The target is a DNA-binding protein from Treponema primitia.

Target sequence: MINDAMVQGLKAYIKEHYVLRGDYPLANDFKPYPIDTQKQGIMPSLDKLSSEMGGYIKKRRSSQTFAVLLDKLREEKGLTPAQLYEGAWIDRRLYSKIIGNRYYHPVKNTVIALGLSLKLSMPEMEELLSSAGFVLNNSSIFDLAIMFCLDNKIYDIYDVNVLLLEADQKVLCRE

Starting binder sequence: DKDLSREEKLAILKAMALETKNLFDAGKIKRGYKAFHDFLRFYERNVRGDEDYEPDFNPDDYPADQ

Co-folded model of the target and the binder:
């Protein structure tokens, strides 16, 4: 049951960790992917190879690694498929699509709900999100609320959605 | 609905979410999913402003509750 102390704790957590996009140090260290950089004879070949490798890695990671990792985590936590998707408030059809359709790419909220149902630690949740191509980010109040929940072992979707509503954020919802 | 305050909408949403949790905890899976879709309908229409939102709930996807 979420109480006022938890709500205030969430608000304090957001205030402490929130970083405006553009102030994030890694973004300042990267050149934008500039198409206007010096493209000499060698650079077009290197750019093409790098792009093809990046595309190949992302494709393999996002389509097969996520479903395999998800099912592995489910087995490790001792959950049936039904226990997993019911605890995430996700219906059987969506779960079957996630597991069985290699071209289906779940949305971030679905991955988070599944991770909460699995009661993942922060590193486990970050690994699961990464396998689907997502990250948790201090410039997102929604993401900070999720990180707060993980740090405080708040996994019940009811409780998480109450905290999200209190922070004026979208709830963990449909696909 | 338009006349509801933020606090009133939040209270309604909390009550609907609690009902959904209680139904799942009681093993009433079909009714739990119905309650969740009712929660989504209220949220999307009254908080997110998607006034015509209708969740894709099909009761045939779930076994009958006791």
């Amino acid at each position: 049951m979420i109480n006022d102390a938890m709500v205030q704790g969430l608000k304090a957590y957001i205030k402490e960790h929130y970083v405006l996009r553009g102030d994030y140090p890694l973004a300042n260290d990267f050149k934008p992917y500039p198409i206007d950089t010096q493209k000499q004879g060698i650079m077009p070949s290197l750019d093409k190879l790098s792009s093809e490798m990046g595309g190949y890695i992302k494709k393999r990671r996002s389509s097969q690694t996520f479903a395999v990792l998800l099912d592995k985590l489910r087995e490790e936590k001792g959950l049936t498929p039904a226990q997993l998707y019911e605890g995430a408030w996700i219906d059987r059809r969506l779960y079957s699509k996630i597991i069985g359709n290699r071209y289906y790419h779940p949305v971030k909220n679905t991955v988070i709900a599944l991770g909460l149902s699995l009661k993942l630690s922060m590193p486990e949740m970050e690994e699961l999100l990464s396998s689907a191509g997502f990250v948790l980010n201090n410039s997102s109040i929604f993401d900070l609320a999720i990180m707060f929940c993980l740090d405080n072992k708040i996994y019940d979707i009811y409780d998480v959605n109450v905290l999200l509503l209190e922070a004026d954020q979208k709830v963990l919802c449909r696909e | 609905d338009k006349d509801l305050s933020r606090e009133e909408k939040l209270a309604i949403l909390k009550a609907m979410a609690l009902e959904t949790k209680n139904l799942f905890d009681a093993g009433k899976i079909k009714r739990g999913y119905k309650a969740f879709h009712d929660f989504l309908r209220f949220y999307e229409r009254n908080v997110r402003g998607d006034e015509d939102y209708e969740p894709d709930f099909n009761p045939d996807d779930y076994p009958a509750d006791q």

All structures and binding effects described here are model predictions, and none should be taken as an experimental finding.

## Trial 1: I29N

The binder's I29, in its second helix, rests against the target's E86. What is the predicted verdict on I29N: tighter, looser, or the same binding?

Much looser. The model can no longer place the binder with confidence. Isoleucine probably covers the nonpolar stem of the glutamate side chain, a job that suits polar asparagine poorly. The starting design remains the best design so far.

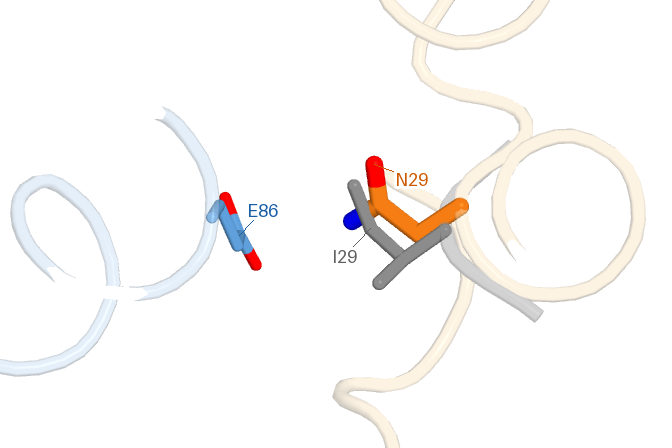
The I29N swap beside target E86, with the old side chain in gray, the new one in orange and target residues in blue. Dashes in these pictures mark polar contacts in a single prediction; only those that persist from model to model count as bonds in the text.

## Trial 2: K14N

In the binder's first helix, K14 packs against target V162 and forms a salt bridge with E166. What is the predicted effect of K14N on binding?

Negative, and strongly so. No reliable binding arrangement emerges. Lysine offers a long hydrocarbon stem and a positive tip, and short, neutral asparagine likely replaces neither. K14 stays.

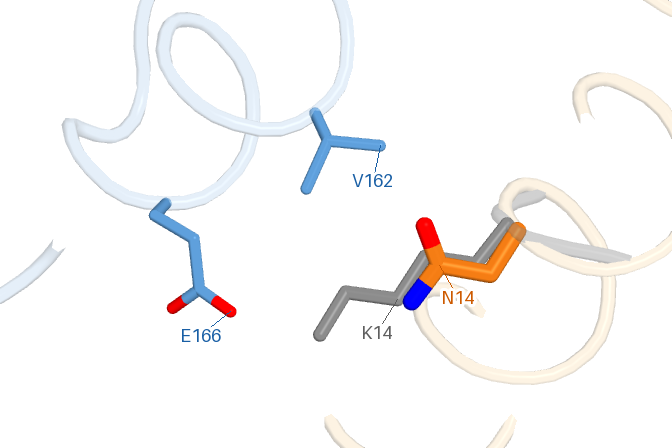
K14N laid onto the earlier design's pose, near target V162 and E166.

## Trial 3: L40W

L40, in the binder's second helix, only grazes target C173. Might the L40W variant be expected to bind more poorly?

No; predicted binding is similar. Tryptophan reaches along target V171, L172, C173 and R174, yet the broader contact brings no clear gain. The position evidently has room for a large ring, but the contacts do not explain why filling it adds so little. The swap is not carried forward.

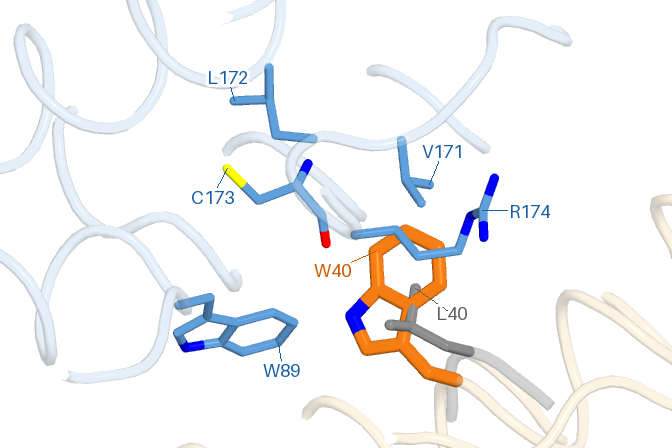
L40W with target W89, V171, L172, C173 and R174.

## Trial 4: K21A

The binder's K21, in the first helix, lies against target Y158 and D156 and makes a salt bridge with the latter. Does K21A bring stronger predicted binding than the best design so far?

No, predicted binding weakens, and the binder's placement becomes uncertain. Alanine favors helices, but its single methyl group cannot supply a charge or much cover for the tyrosine ring. Either loss could account for the decline. K21 is retained.

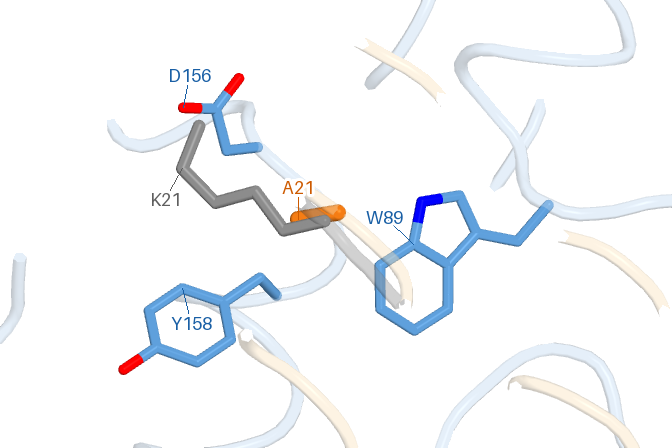
K21A with target W89, D156 and Y158.

## Trial 5: K21T

The same binder lysine, which pairs with target D156 and leans on Y158, now becomes threonine. Up, down, or flat: predicted binding after K21T?

Down. Again the model settles on no trustworthy complex. Threonine has a hydroxyl that can form hydrogen bonds, but it is short and uncharged. Together with the alanine result, this suggests that the site benefits from lysine's reach, its charge, or both. The swap is dropped.

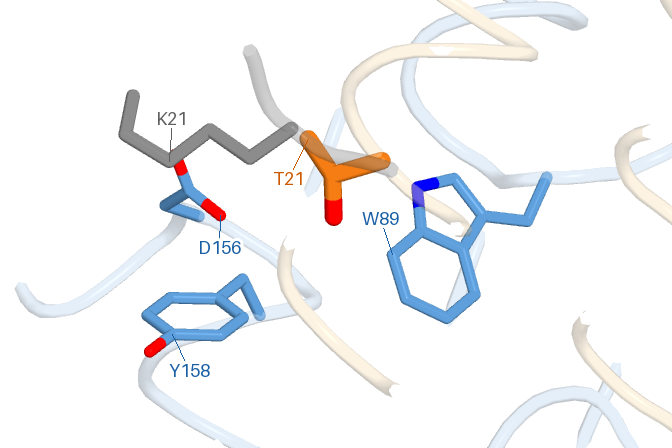
K21T with target W89, D156 and Y158.

## Trial 6: L10F

L10, in the binder's first helix, packs against L165 in a target helix. What verdict does the model give on L10F: tighter, looser, or the same binding?

Looser. The docking of this variant is in doubt. Both side chains are hydrophobic, so shape is the likely issue: a broad, rigid ring may not settle against L165 as a branched leucine does. L10 stays.

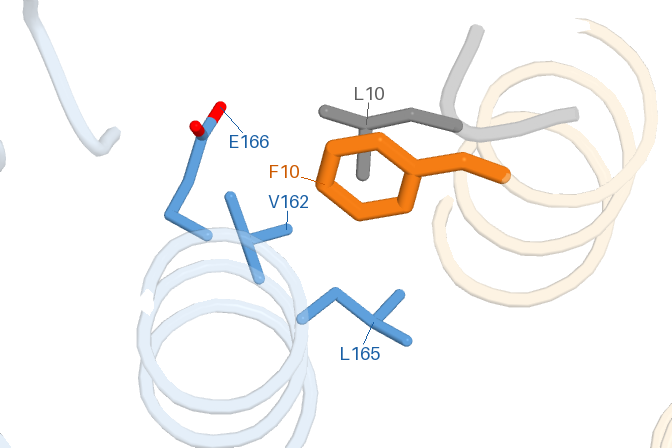
L10F with target V162, L165 and E166.

## Trial 7: L10E

The binder's L10, still in contact with target L165, is next swapped for glutamate. How is L10E predicted to affect binding?

Negatively, by a large margin. No dependable pose is found. The swap brings a negative charge to a hydrophobic contact, next to the target's acidic E166 and D168. Lost packing and charge repulsion could both contribute, which would explain why it fares worse than phenylalanine. Leucine is kept.

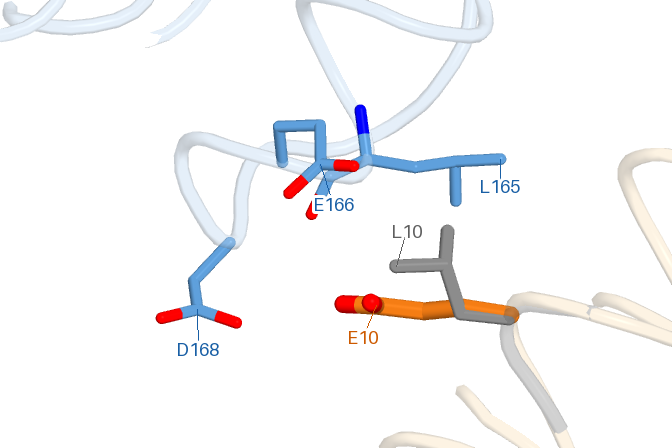
L10E laid onto the earlier design's pose, near target L165, E166 and D168.

## Trial 8: K14Y

Binder K14 lies on target V162 and pairs its charge with E166. Should the K14Y variant be expected to bind more poorly?

Yes, far poorer binding is expected. The model cannot say with confidence where the binder sits. Tyrosine has ample surface and a hydrogen-bonding hydroxyl, but like asparagine it cannot form the salt bridge. Its bulk may be a further obstacle. The swap is discarded.

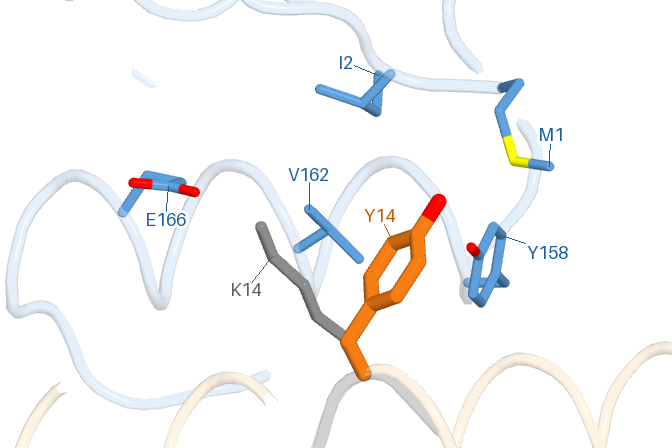
K14Y laid onto the earlier design's pose, near target M1, I2, Y158, V162 and E166.

## Trial 9: K14V

Valine now replaces binder K14, the partner of target V162 and E166. Does K14V strengthen predicted binding relative to the best design so far?

No, predicted binding weakens sharply, leaving no convincing complex. Valine might seem a natural neighbor for V162, but it is short, neutral and less suited to a helix. The missing positive charge is a plausible common cause for the three swaps at this position. The starting design still leads.

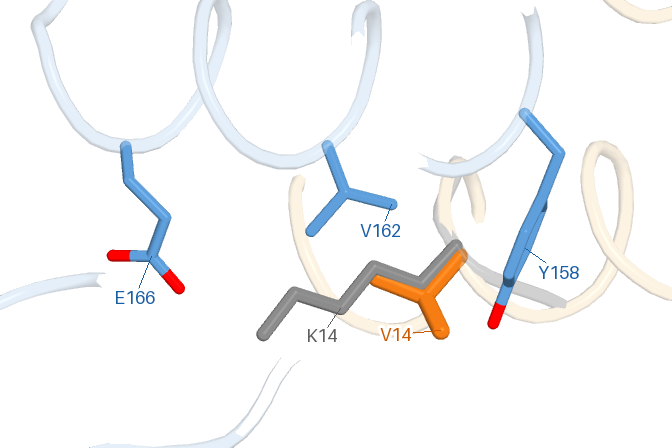
K14V laid onto the earlier design's pose, near target Y158, V162 and E166.

## Trial 10: F39Y

F39, in the binder's second helix, packs against V171 in a target loop. Is predicted binding up, down, or flat after F39Y?

Down. The variant's position on the target is unresolved. The only chemical addition is a hydroxyl at the ring's tip. In a nonpolar contact, that group may crowd its neighbors or lose its water without finding a hydrogen-bond partner. F39 is retained.

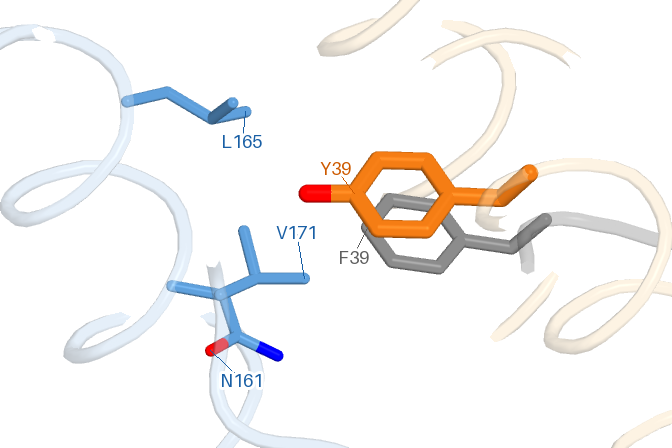
F39Y with target N161, L165 and V171.

## Trial 11: Y33H

The binder's Y33, in the second helix, touches target E86, W89, I90 and D91 and forms a hydrogen bond to the backbone of I90. What is the predicted verdict on Y33H: tighter, looser, or the same binding?

Tighter. Histidine packs against W89 and I90 without the backbone hydrogen bond, and elsewhere binder E44 loses its salt bridge to target R174. These losses do not explain the improvement, although a smaller ring may fit the target loop more comfortably. Y33H is carried forward in the new best design so far.

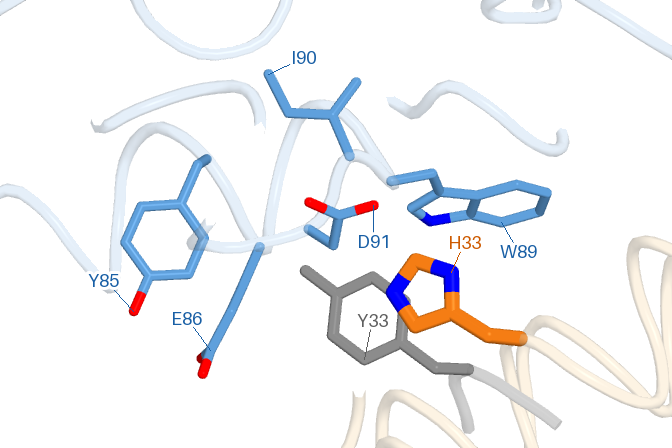
Y33H with target Y85, E86, W89, I90 and D91.

## Trial 12: Y43F

In the design carrying H33, the binder's second-helix Y43 rests on target L165 and forms a hydrogen bond to the backbone of Q169. What is the predicted effect of Y43F on binding?

Positive. Phenylalanine gives up that hydrogen bond, keeps the L165 contact and also packs against target K170. Binder R48 now touches K170 too, though this brings two positive charges together. A plain ring may sit better against leucine and the lysine stem once no hydroxyl needs accommodating. Y43F joins Y33H in the best design so far.

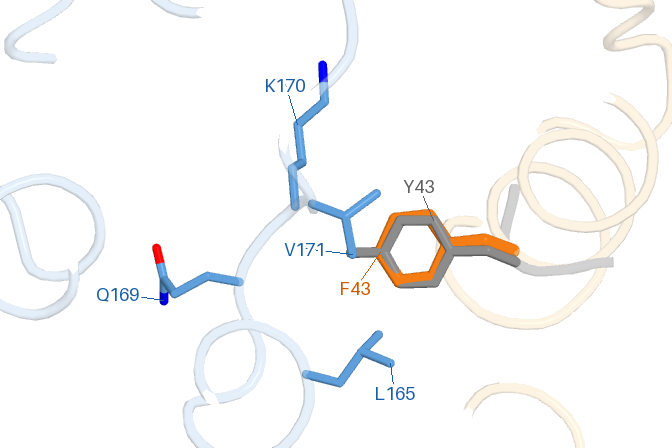
Y43F with target L165, Q169, K170 and V171.

## Trial 13: K14M

In this updated binder, K14 packs against target V162 and E166 and still forms the salt bridge with E166. Might the K14M variant be expected to bind more poorly?

Yes, much poorer binding is expected, and the model loses confidence in the complex. Methionine is an informative substitute because it resembles lysine in being long, flexible and unbranched, but has no charge. The result strengthens the inference that pairing with E166 is what this position needs. K14 stays.

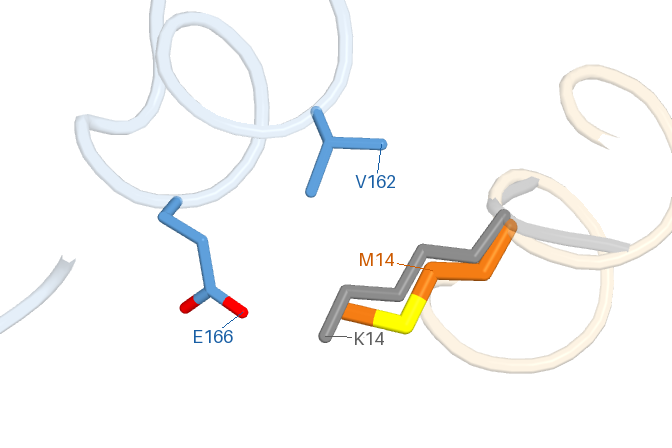
K14M laid onto the earlier design's pose, near target V162 and E166.

## Trial 14: H33A

In the best design so far, binder H33 lies against the target loop at W89, I90 and D91. Does H33A lead to stronger predicted binding?

No, predicted binding weakens greatly, and no clear docking arrangement remains. Alanine removes the ring and probably leaves the loop uncovered. Since histidine outperforms tyrosine while alanine falls far behind, the site seems to favor a compact ring with enough surface to pack. H33 is kept.

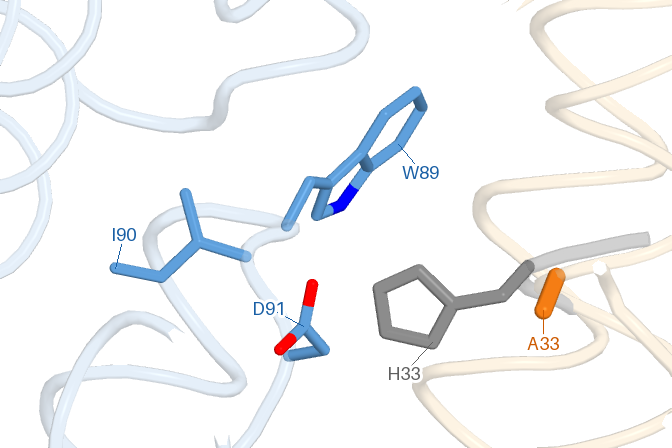
H33A laid onto the earlier design's pose, near target W89, I90 and D91.

## Trial 15: A17L

A17, in the binder's first helix, touches target Y158. Up, down, or flat: computed binding after A17L?

Up. Leucine keeps the contact with Y158 and extends to target W89, N161 and L165. It appears to fill a largely hydrophobic space that alanine leaves open, linking the target's loop tryptophan with the neighboring helix. A17L is carried forward alongside Y33H and Y43F.

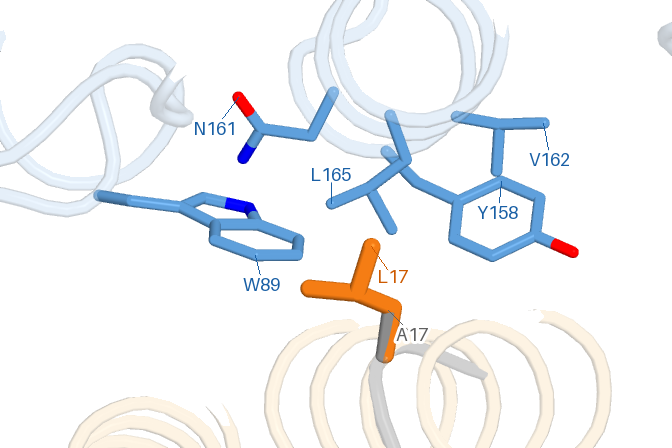
A17L with target W89, Y158, N161, V162 and L165.

## Trial 16: L17N

The binder's L17 now sits among target W89, Y158, N161 and L165. What is the model's verdict on L17N: tighter, looser, or the same binding?

Much looser. Asparagine still touches Y158 and forms hydrogen bonds to its backbone and to N161, but it loses W89 and L165. Elsewhere, binder K21 gains contact with target W89, and binder Y62 forms a hydrogen bond to D91. Meanwhile, binder R6 loses its hydrogen bond to the target's E166 backbone, I29 leaves E86, and F36 leaves V171.

Asparagine is close to leucine in size, so polarity is the likely problem. The new hydrogen bonds apparently cannot repay the loss of hydrophobic packing. L17 stays.

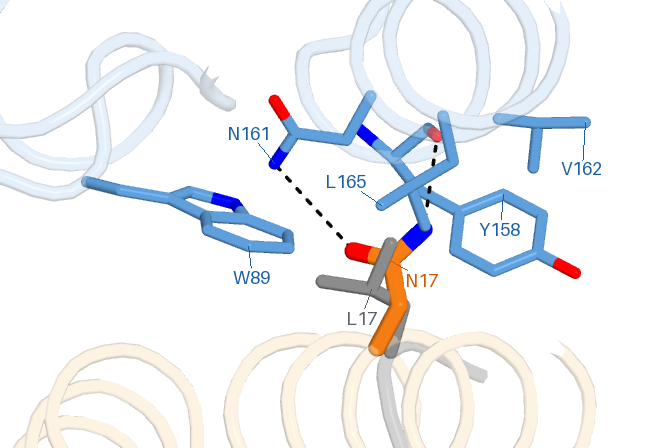
L17N with target W89, Y158, N161, V162 and L165.

## Trial 17: F24L

F24, in the binder's first helix, packs against target W89. What effect is F24L predicted to have on binding?

Neutral. Leucine also packs against W89, which suggests that a nonpolar side chain can serve here without being aromatic. In a binder loop, D61 comes into contact with target D91, bringing two negative charges close with no evident net cost. The swap is not adopted.

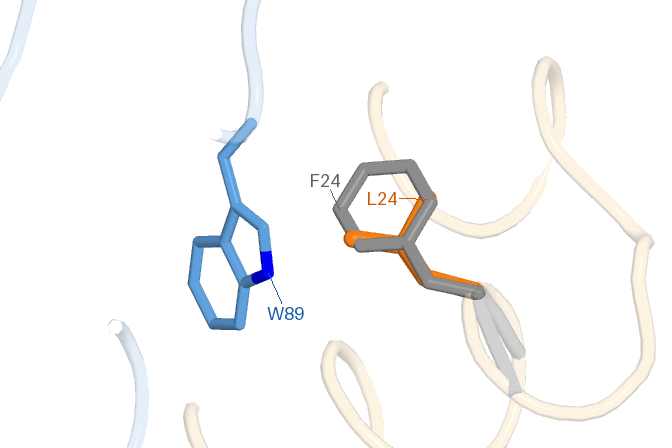
F24L beside target W89.

## Trial 18: R48Q

R48, in the binder's second helix, touches target K170, placing two positive charges near each other. Would the R48Q variant be expected to bind more poorly?

No; predicted binding is about the same. Glutamine keeps the contact with K170 and removes the like-charge pairing, with no clear benefit. The repulsion may be mild because both flexible side chains can turn their tips toward water. R48 is retained.

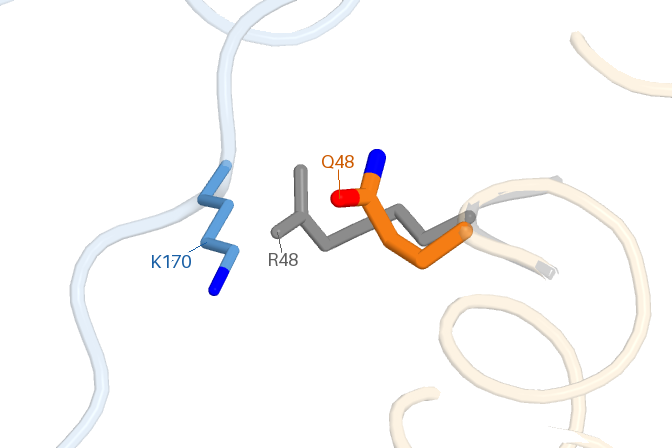
R48Q beside target K170.

## What this target wants from a binder

The best design overall combines A17L, Y33H and Y43F. It is predicted to bind far better than the starting design, and its interface is modelled with confidence.

Final binder sequence: DKDLSREEKLAILKAMLLETKNLFDAGKIKRGHKAFHDFLRFFERNVRGDEDYEPDFNPDDYPADQ

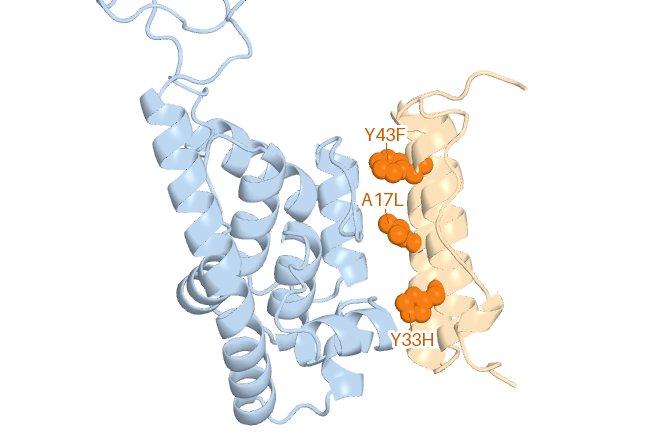
The whole final complex, with the target in pale blue, the binder in pale orange and the side chains changed by A17L, Y33H and Y43F as orange spheres.

The predictions favor well-fitted hydrophobic side chains across target W89, Y158, L165 and V171. Leucine is preferred at binder positions 10 and 17, and phenylalanine over tyrosine at 39 and 43. Binder I29 is worth keeping against target E86, and position 33 does best with a compact histidine ring on the loop around I90 and D91.

Beside this nonpolar surface, the predictions favor lysines at binder positions 14 and 21, paired with target E166 and D156. Position 14 is especially demanding, as every neutral replacement tried causes a large predicted loss. The final model also pairs binder R6 with target D168 and binder D61 with target R93, but no trial tests those bridges. There is more freedom at binder positions 24, 40 and 48, where leucine, tryptophan and glutamine, respectively, make little predicted difference.

The changes to avoid, according to the model, are neutralizing either lysine, putting asparagine at 17 or 29, putting an acid or a bulky ring at 10, and trimming 33 to alanine. Extra contacts or hydrogen bonds do not by themselves improve predicted binding; the favored side chains are those whose shape and polarity match the patch of target they cover.